The target is an integrase from Bradyrhizobium, or possibly one domain of it: MNPKSKLYQPDHWRSRAEATRKKAEGLAYGKPRDRLLNVAIEYDKLARRAQEWQTRRSEDETWSEREL

The starting binder is an antibody Fv: VH: QVQLQQSGPELEKPGASVKISCKASGYTFTSHDMNWVKQSHGKSLEWIGLINPKSGDTSYNQKFRGKATLTVDKSSSTAYMDLLSLTSEDSAVYFCAREEYVIMSLDYWGSGTPVTVSS VL: DIELTQSPAIMSASPGEKVTMTCSASSSVVVIHWYQQKSGTSPKRWIYDASLLESGVPGRFSGSGSGNSYSLTISSVEAEDDATYYCQQGNRYPLTFGSGTKVEIK

Backbone model:
Amino acid sequence: MNPKSKLYQPDHWRSRAEATRKKAEGLAYGKPRDRLLNVAIEYDKLARRAQEWQTRRSEDETWSEREL
Amino acid sequence: QVQLQQSGPELEKPGASVKISCKASGYTFTSHDMNWVKQSHGKSLEWIGLINPKSGDTSYNQKFRGKATLTVDKSSSTAYMDLLSLTSEDSAVYFCAREEYVIMSLDYWGSGTPVTVSS
Amino acid sequence: DIELTQSPAIMSASPGEKVTMTCSASSSVVVIHWYQQKSGTSPKRWIYDASLLESGVPGRFSGSGSGNSYSLTISSVEAEDDATYYCQQGNRYPLTFGSGTKVEIK
């Protein structure tokens, strides 16, 4: 299995974000908790980029070449 | 095999312009954004900007707005960077580099184009 | 802009020594990449997503870290590791690089 293939899957990054938020929920309000919540936000951004990548791939393909 | 072949060394006068080329092979040119990076001797790497070769859309580091212009020619799978109004501070090695989009890493780098601006 | 601070700027090591260099970010990042550049050549992606080794990178290299602090370790340096190593954040534009750690092998 190519380790790079996971990087293009939105759910890979969403799972990292969810795990990070669960860790933050176990902490009292304060700087350590806020740092984890910020990390989760960054993982959500990567999930969006993975989704955008899939859209760009779809736009690069030509339908007519596939109908041959 | 992905390859990014850059044009050769440039020697220019202050005030001139230069156009650097980066020919891509071994992959679908329009599937990855092309980035440009400056390396001054004795300094760290500076990101100049990128171009989406499919749409022609660009994004620039604010430091290089007005200095660099990025273009592509899809028919030849070639990216270009124009450097304008050259000064000695523009003397550097310039790289094109392909972006791995999701993680924003530069997975393949060109051979580099030295630019020397005479004083 | 996210500022990356690399330390040390220069280090010397003898073959077989363990070497560790650090990359500190001005705000939390989750994606850090490392590049190796030998004198007179282009940078090569070496480690991506903090800890994943690029194909062909020897197993003596490792990457670790989270949040603001990341490191690259060479467990037992070899002469071919003589190079400058740069970190780069992949979280937002503009992309930014550390100033590099030059590793000199005696």

The site is largely helical. Target residues L7, Y8, W13 and W53 offer a hydrophobic surface to CDR-H3, while V39, Y43 and L46 meet CDR-L1. Charged residues, including K4, E42 and R49, lie alongside.

Binder residues carry a VH or VL label, and unlabelled residues belong to the target. Numbering runs sequentially along each chain, without an antibody scheme. All structures and effects described here are model predictions, and none has been checked by experiment.

## Design 1: VH E100V

Predicted affinity rises with VH E100V in CDR-H3. The glutamate hydrogen-bonds to Y8 and rests against it, whereas valine keeps only the packing. Contacts around R49 also reorganize: its polar links to VH E99, VH Y101 and VL Y93 give way to backbone hydrogen bonds with VL G90 and VL N91. Either this rearrangement or removing a charge beside Y8 could explain the gain. This becomes the running best.

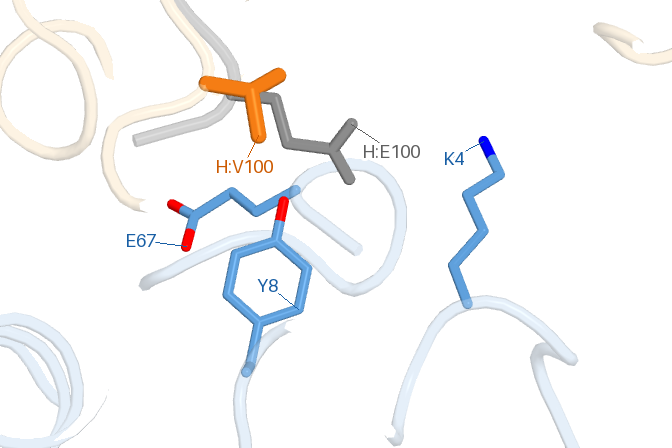
VH E100V near K4, Y8 and E67, with the old side chain gray, the new one orange and target residues blue. These views use one predicted model apiece and draw its polar contacts as dashes; the text counts only contacts that most of the models share.

## Design 2: VL Y48N/G90L

VL Y48N/G90L scores far below the running best. The framework tyrosine spans K4 and L7, but asparagine reaches only K4. In CDR-L3, leucine forfeits the glycine's backbone hydrogen bond to R49 and merely grazes L46. Either loss could be responsible.

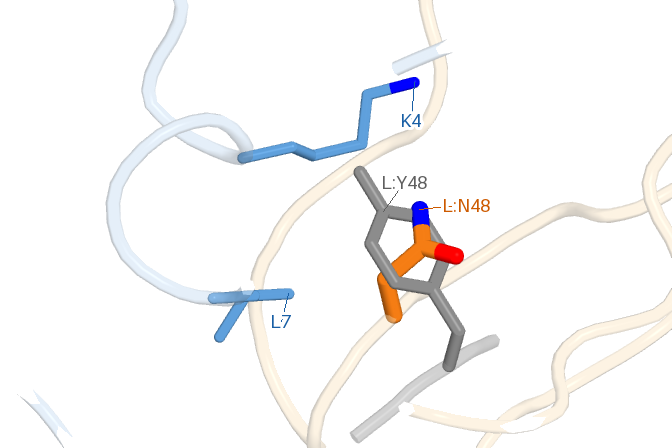
VL Y48N beside K4 and L7.

## Design 3: VH Y101D

VH Y101D is predicted to boost binding. Tyrosine lies against R49 and W53 and hydrogen-bonds to E52. Aspartate keeps the W53 contact and takes over a salt bridge to R56 from VH D33. A large ring seems unnecessary here, and the mutation joins the running best.

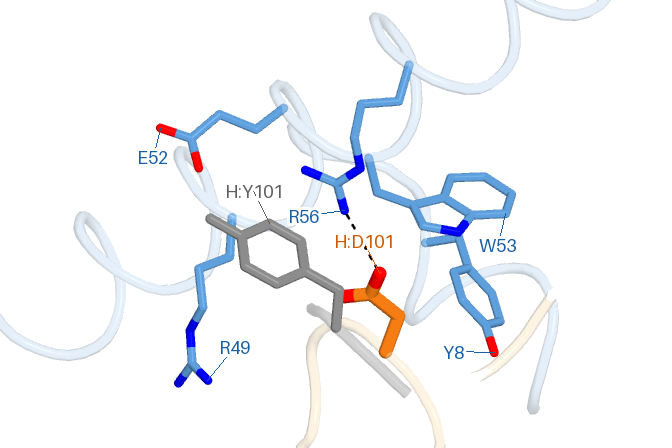
VH Y101D with Y8, R49, E52, W53 and R56.

## Design 4: VH D101R

Reversing that charge with VH D101R is predicted to be harmful. Arginine still touches W53, but puts a positive charge beside R56 where the salt bridge was. Trading attraction for repulsion is the likely cost.

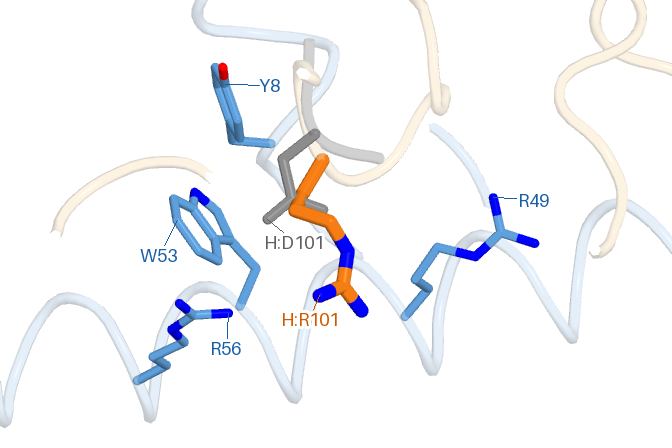
VH D101R among Y8, R49, W53 and R56.

## Design 5: VH D101P/M104R

VH D101P/M104R scores above the running best. Proline gives up the R56 salt bridge but nestles against both Y8 and W53, and its ring may stiffen the loop. Arginine leans on R49 as methionine did, despite their like charges. Neither mutation can take the credit alone, and both carry forward.

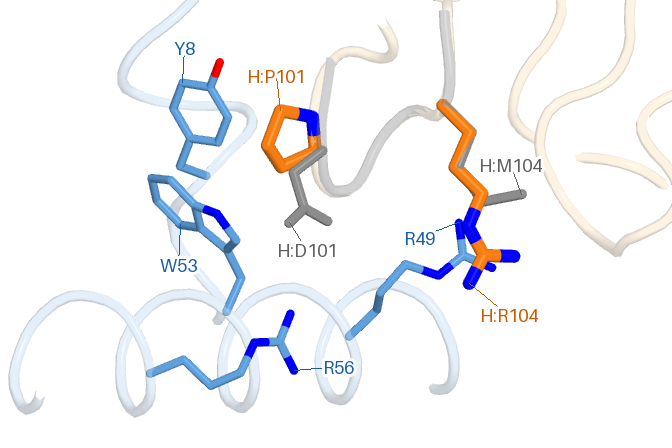
VH D101P/M104R with Y8, R49, W53 and R56.

## Design 6: VH R104E/VL R92I

With VH R104E/VL R92I, predicted affinity falls. Glutamate forms a salt bridge with R49, which looks attractive on paper. Isoleucine, however, abandons the salt bridge from VL R92 to E42 and only brushes R49. That loss may outweigh the new pairing, though the effects cannot be separated.

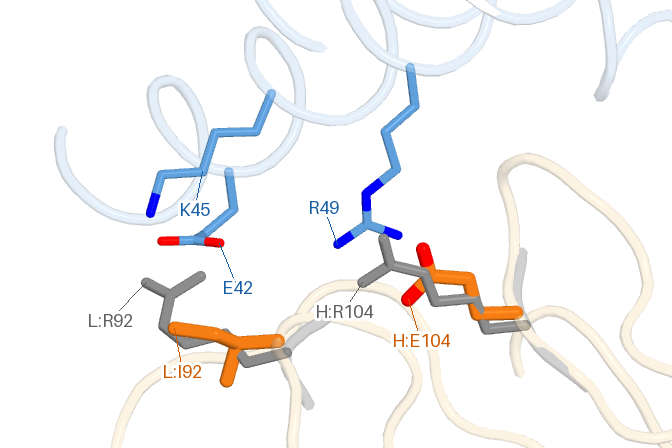
VH R104E/VL R92I near E42, K45 and R49.

## Design 7: VH V100E/R104M

Restoring two starting residues through VH V100E/R104M is predicted to be deleterious. Glutamate adds a salt bridge to K4 and a hydrogen bond to Y8, while methionine stays against R49 without a competing charge. These seemingly favorable contacts do not explain the decline.

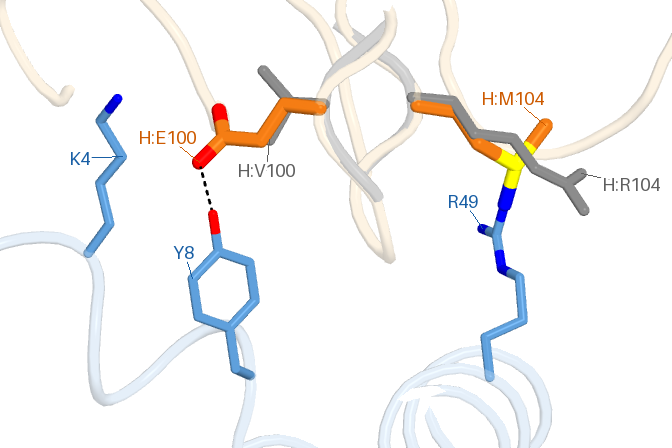
VH V100E/R104M alongside K4, Y8 and R49.

## Design 8: VL Y48L/N91F

Predicted affinity falls sharply with VL Y48L/N91F. Leucine holds on to K4 but loses L7. Phenylalanine preserves the backbone bond to R49, yet replaces the asparagine's hydrogen bond to E42 with packing against E42 and L46. Covering a carboxylate with a nonpolar ring may contribute to the penalty.

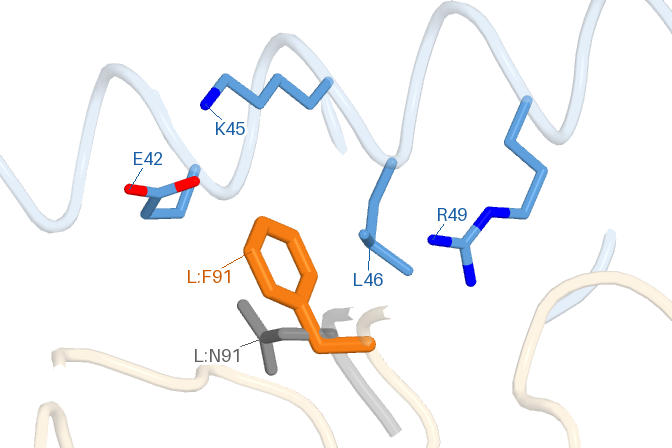
VL N91F with E42, K45, L46 and R49.

## Design 9: VH R104T/VL Y48M

VH R104T/VL Y48M is predicted to diminish binding. Threonine hydrogen-bonds to R49 in place of the arginine's packing. Methionine, like asparagine and leucine before it, touches K4 but misses L7. The pattern suggests that the tyrosine's reach matters, although each of these designs includes a second mutation.

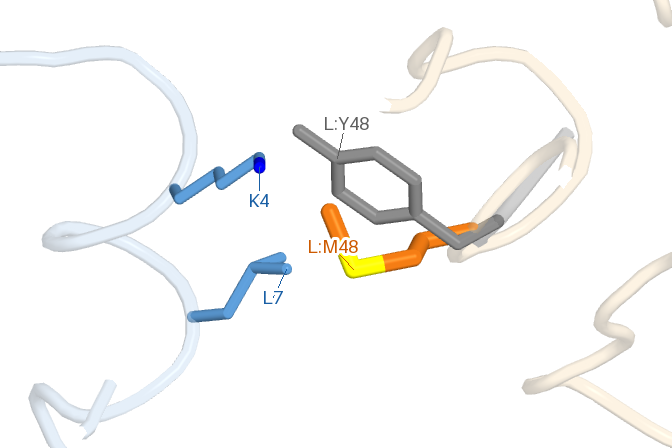
VL Y48M next to K4 and L7.

## Design 10: VL Y48W

On its own, VL Y48W scores below the running best. Tryptophan retains both K4 and L7 and adds P3, so lost contacts cannot be the reason. Tyrosine's shape may simply fit this spot better than the bulkier ring.

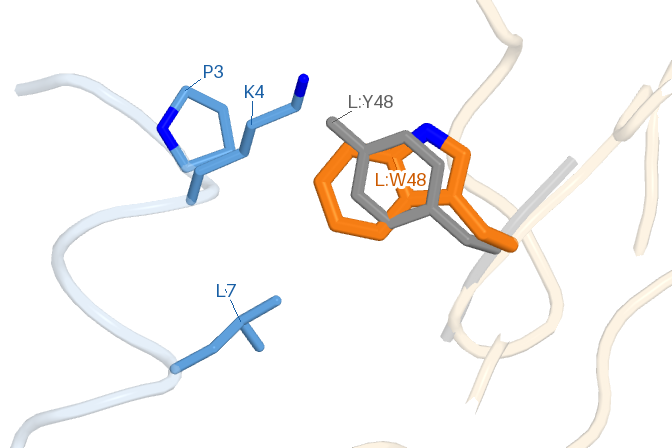
VL Y48W beside P3, K4 and L7.

## Design 11: VL V30I/N91R

VL V30I/N91R is predicted to be very harmful. Isoleucine meets the same residues as valine. The new arginine forms a salt bridge with E42, but VL R92 loses its own, and the added charge sits near K45. VH V102 also slips off Y8 and W53, suggesting that extra bulk or charge here disturbs the wider interface.

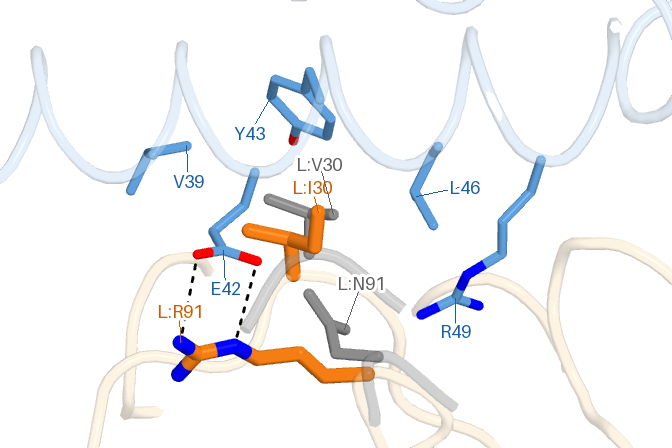
VL V30I/N91R with V39, E42, Y43, L46 and R49.

## Design 12: VL V30F

Predicted affinity falls steeply with VL V30F in CDR-L1. Valine fits against V39, E42, Y43 and L46, whereas phenylalanine manages only E42. In CDR-H3, VH P101 loses Y8, and VH V102 loses Y8 and W53. The ring is probably too large for this patch of helix.

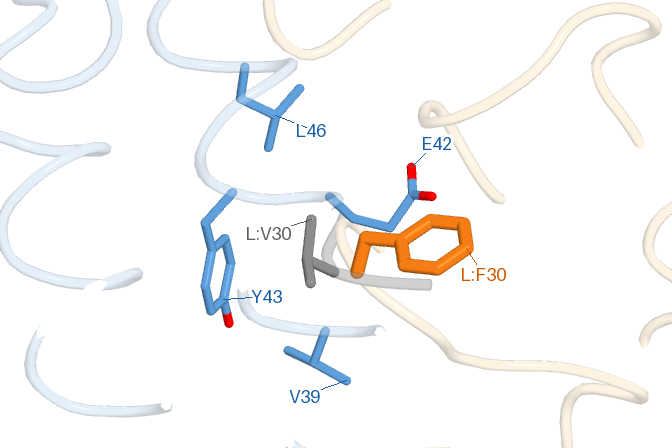
VL V30F among V39, E42, Y43 and L46.

## Design 13: VH K54G

VH K54G, in CDR-H2, is predicted to be neutral. Removing the lysine removes a salt bridge to D60, and glycine makes no lasting contact. The bridge seems to add little, as is common for charge pairs exposed to water. The running best keeps its lysine.

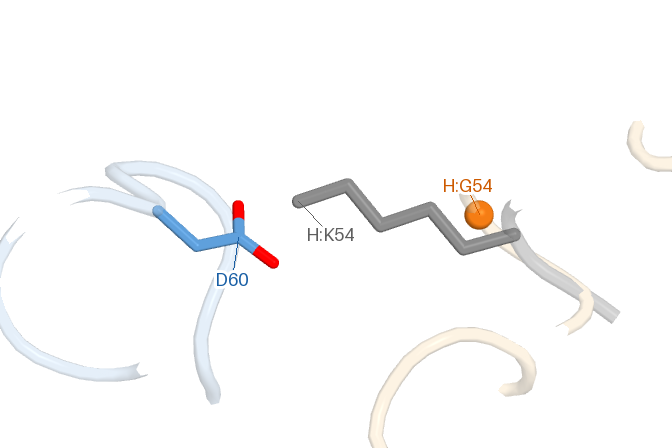
VH K54G near D60.

## Design 14: VL D49N

VL D49N scores about level with the running best and is not kept. This CDR-L2 aspartate pairs with R16, while the uncharged asparagine only skims L7 and W13. Here too, a salt bridge appears dispensable.

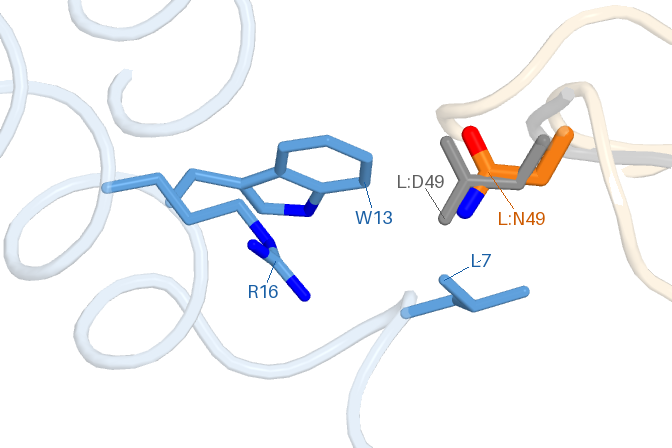
VL D49N with L7, W13 and R16.

## Design 15: VH K54E

The charge reversal VH K54E is predicted to be harmless, but brings no gain and is left behind. Glutamate loses the salt bridge and makes only glancing contact with D60. Together with the glycine result, this suggests a tolerant position.

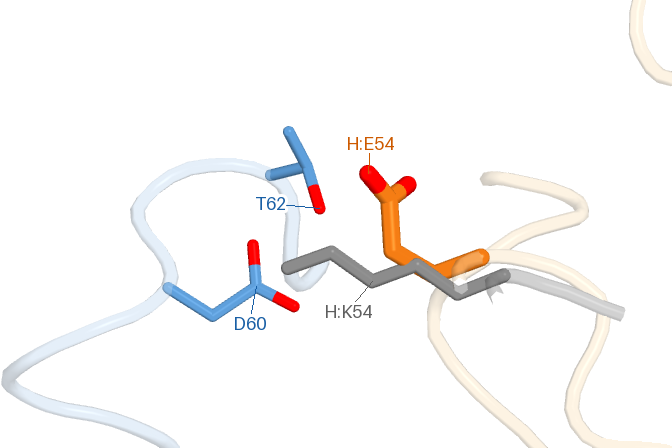
VH K54E beside D60 and T62.

## Design 16: VH V102F/VL R92N

VH V102F/VL R92N is predicted to diminish binding greatly. Valine already sits against Y8, W13, A50 and W53, and phenylalanine extends that reach to L7 and R49. Asparagine, meanwhile, loses the E42 salt bridge and finds no stable partner. Crowding by the ring, the missing bridge, or both could be at fault.

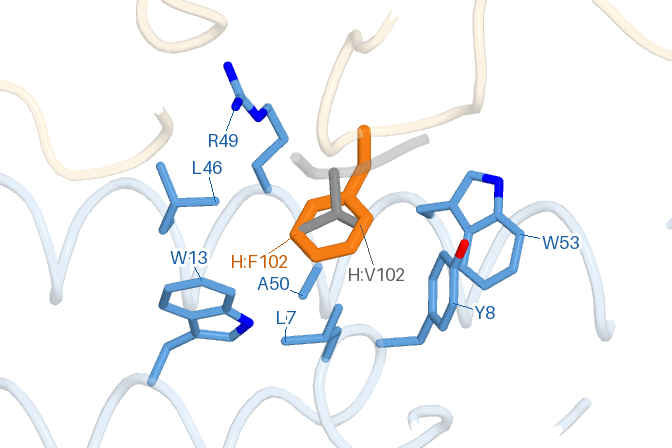
VH V102F amid L7, Y8, W13, L46, R49, A50 and W53.

## Design 17: VL G90R

VL G90R scores far below the running best. Arginine makes no persistent target contact, and the antibody shifts on the site. R49 loses its backbone hydrogen bonds with this position, VL N91 and VH V102. There is probably no room for such a long side chain.

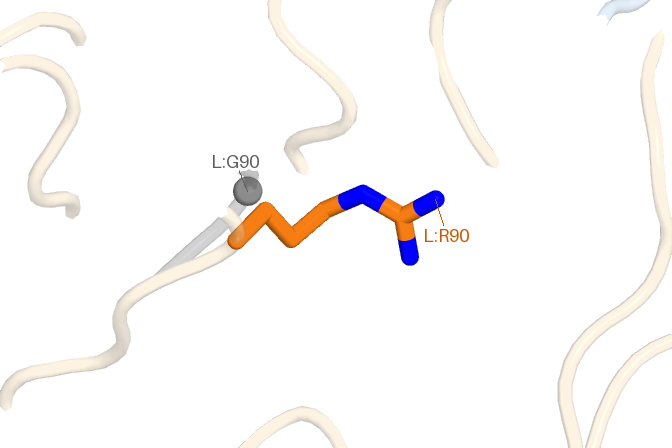
Close-up of VL G90R, with no target residue near enough to draw.

## Design 18: VL G90N

The smaller substitution VL G90N is predicted to be strongly deleterious. The backbone bond to R49 survives, so the contacts offer no clear cause. Given the leucine and arginine designs, the loop may depend on glycine's tiny size or backbone freedom.

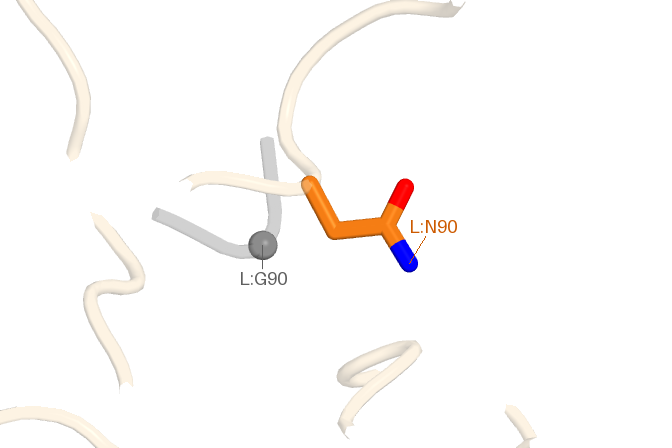
Close-up of VL G90N, with no target residue in drawing range.

## What this target wants

The overall best is design 5, which carries VH E100V/Y101P/M104R relative to the start. Its predicted affinity is far higher, and its interface is modelled with confidence.

Its sequence is: VH: QVQLQQSGPELEKPGASVKISCKASGYTFTSHDMNWVKQSHGKSLEWIGLINPKSGDTSYNQKFRGKATLTVDKSSSTAYMDLLSLTSEDSAVYFCAREVPVIRSLDYWGSGTPVTVSS VL: DIELTQSPAIMSASPGEKVTMTCSASSSVVVIHWYQQKSGTSPKRWIYDASLLESGVPGRFSGSGSGNSYSLTISSVEAEDDATYYCQQGNRYPLTFGSGTKVEIK

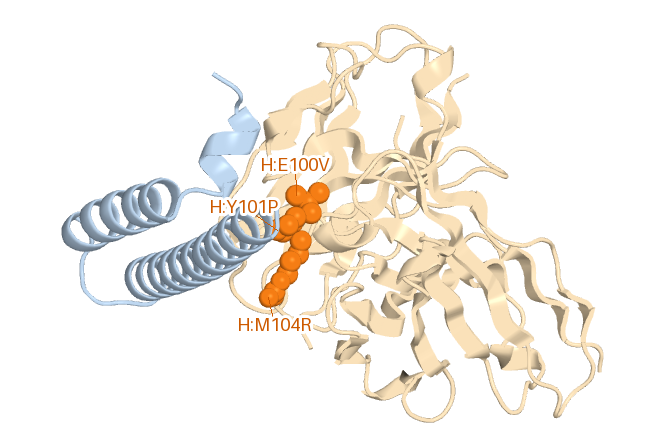
The final complex, with the target pale blue, the binder pale orange and side chains changed from the start as orange spheres.

The predictions favor a compact, nonpolar stretch in CDR-H3. VH V100, VH P101, VH V102 and VH I103 together cover L7, Y8, W13, A50 and W53. They also favor a small hydrophobic residue at VL V30 and the framework tyrosine VL Y48 across K4 and L7.

The favored polar contacts center on R49 and E42. R49 takes backbone hydrogen bonds from VH V102, VL G90 and VL N91, while E42 pairs with the amide of VL N91 and the positive charge of VL R92. Support for those last two side chains, and for VH R104, comes only from paired mutations. The salt bridges from VH K54 and VL D49 appear optional.

The predictions argue against replacing VL G90 or VL Y48, putting a bulky ring at VL V30 or possibly VH V102, and placing a positive charge at VH position 101 beside R56. On this surface, a close fit seems to count for more than added bulk or extra salt bridges.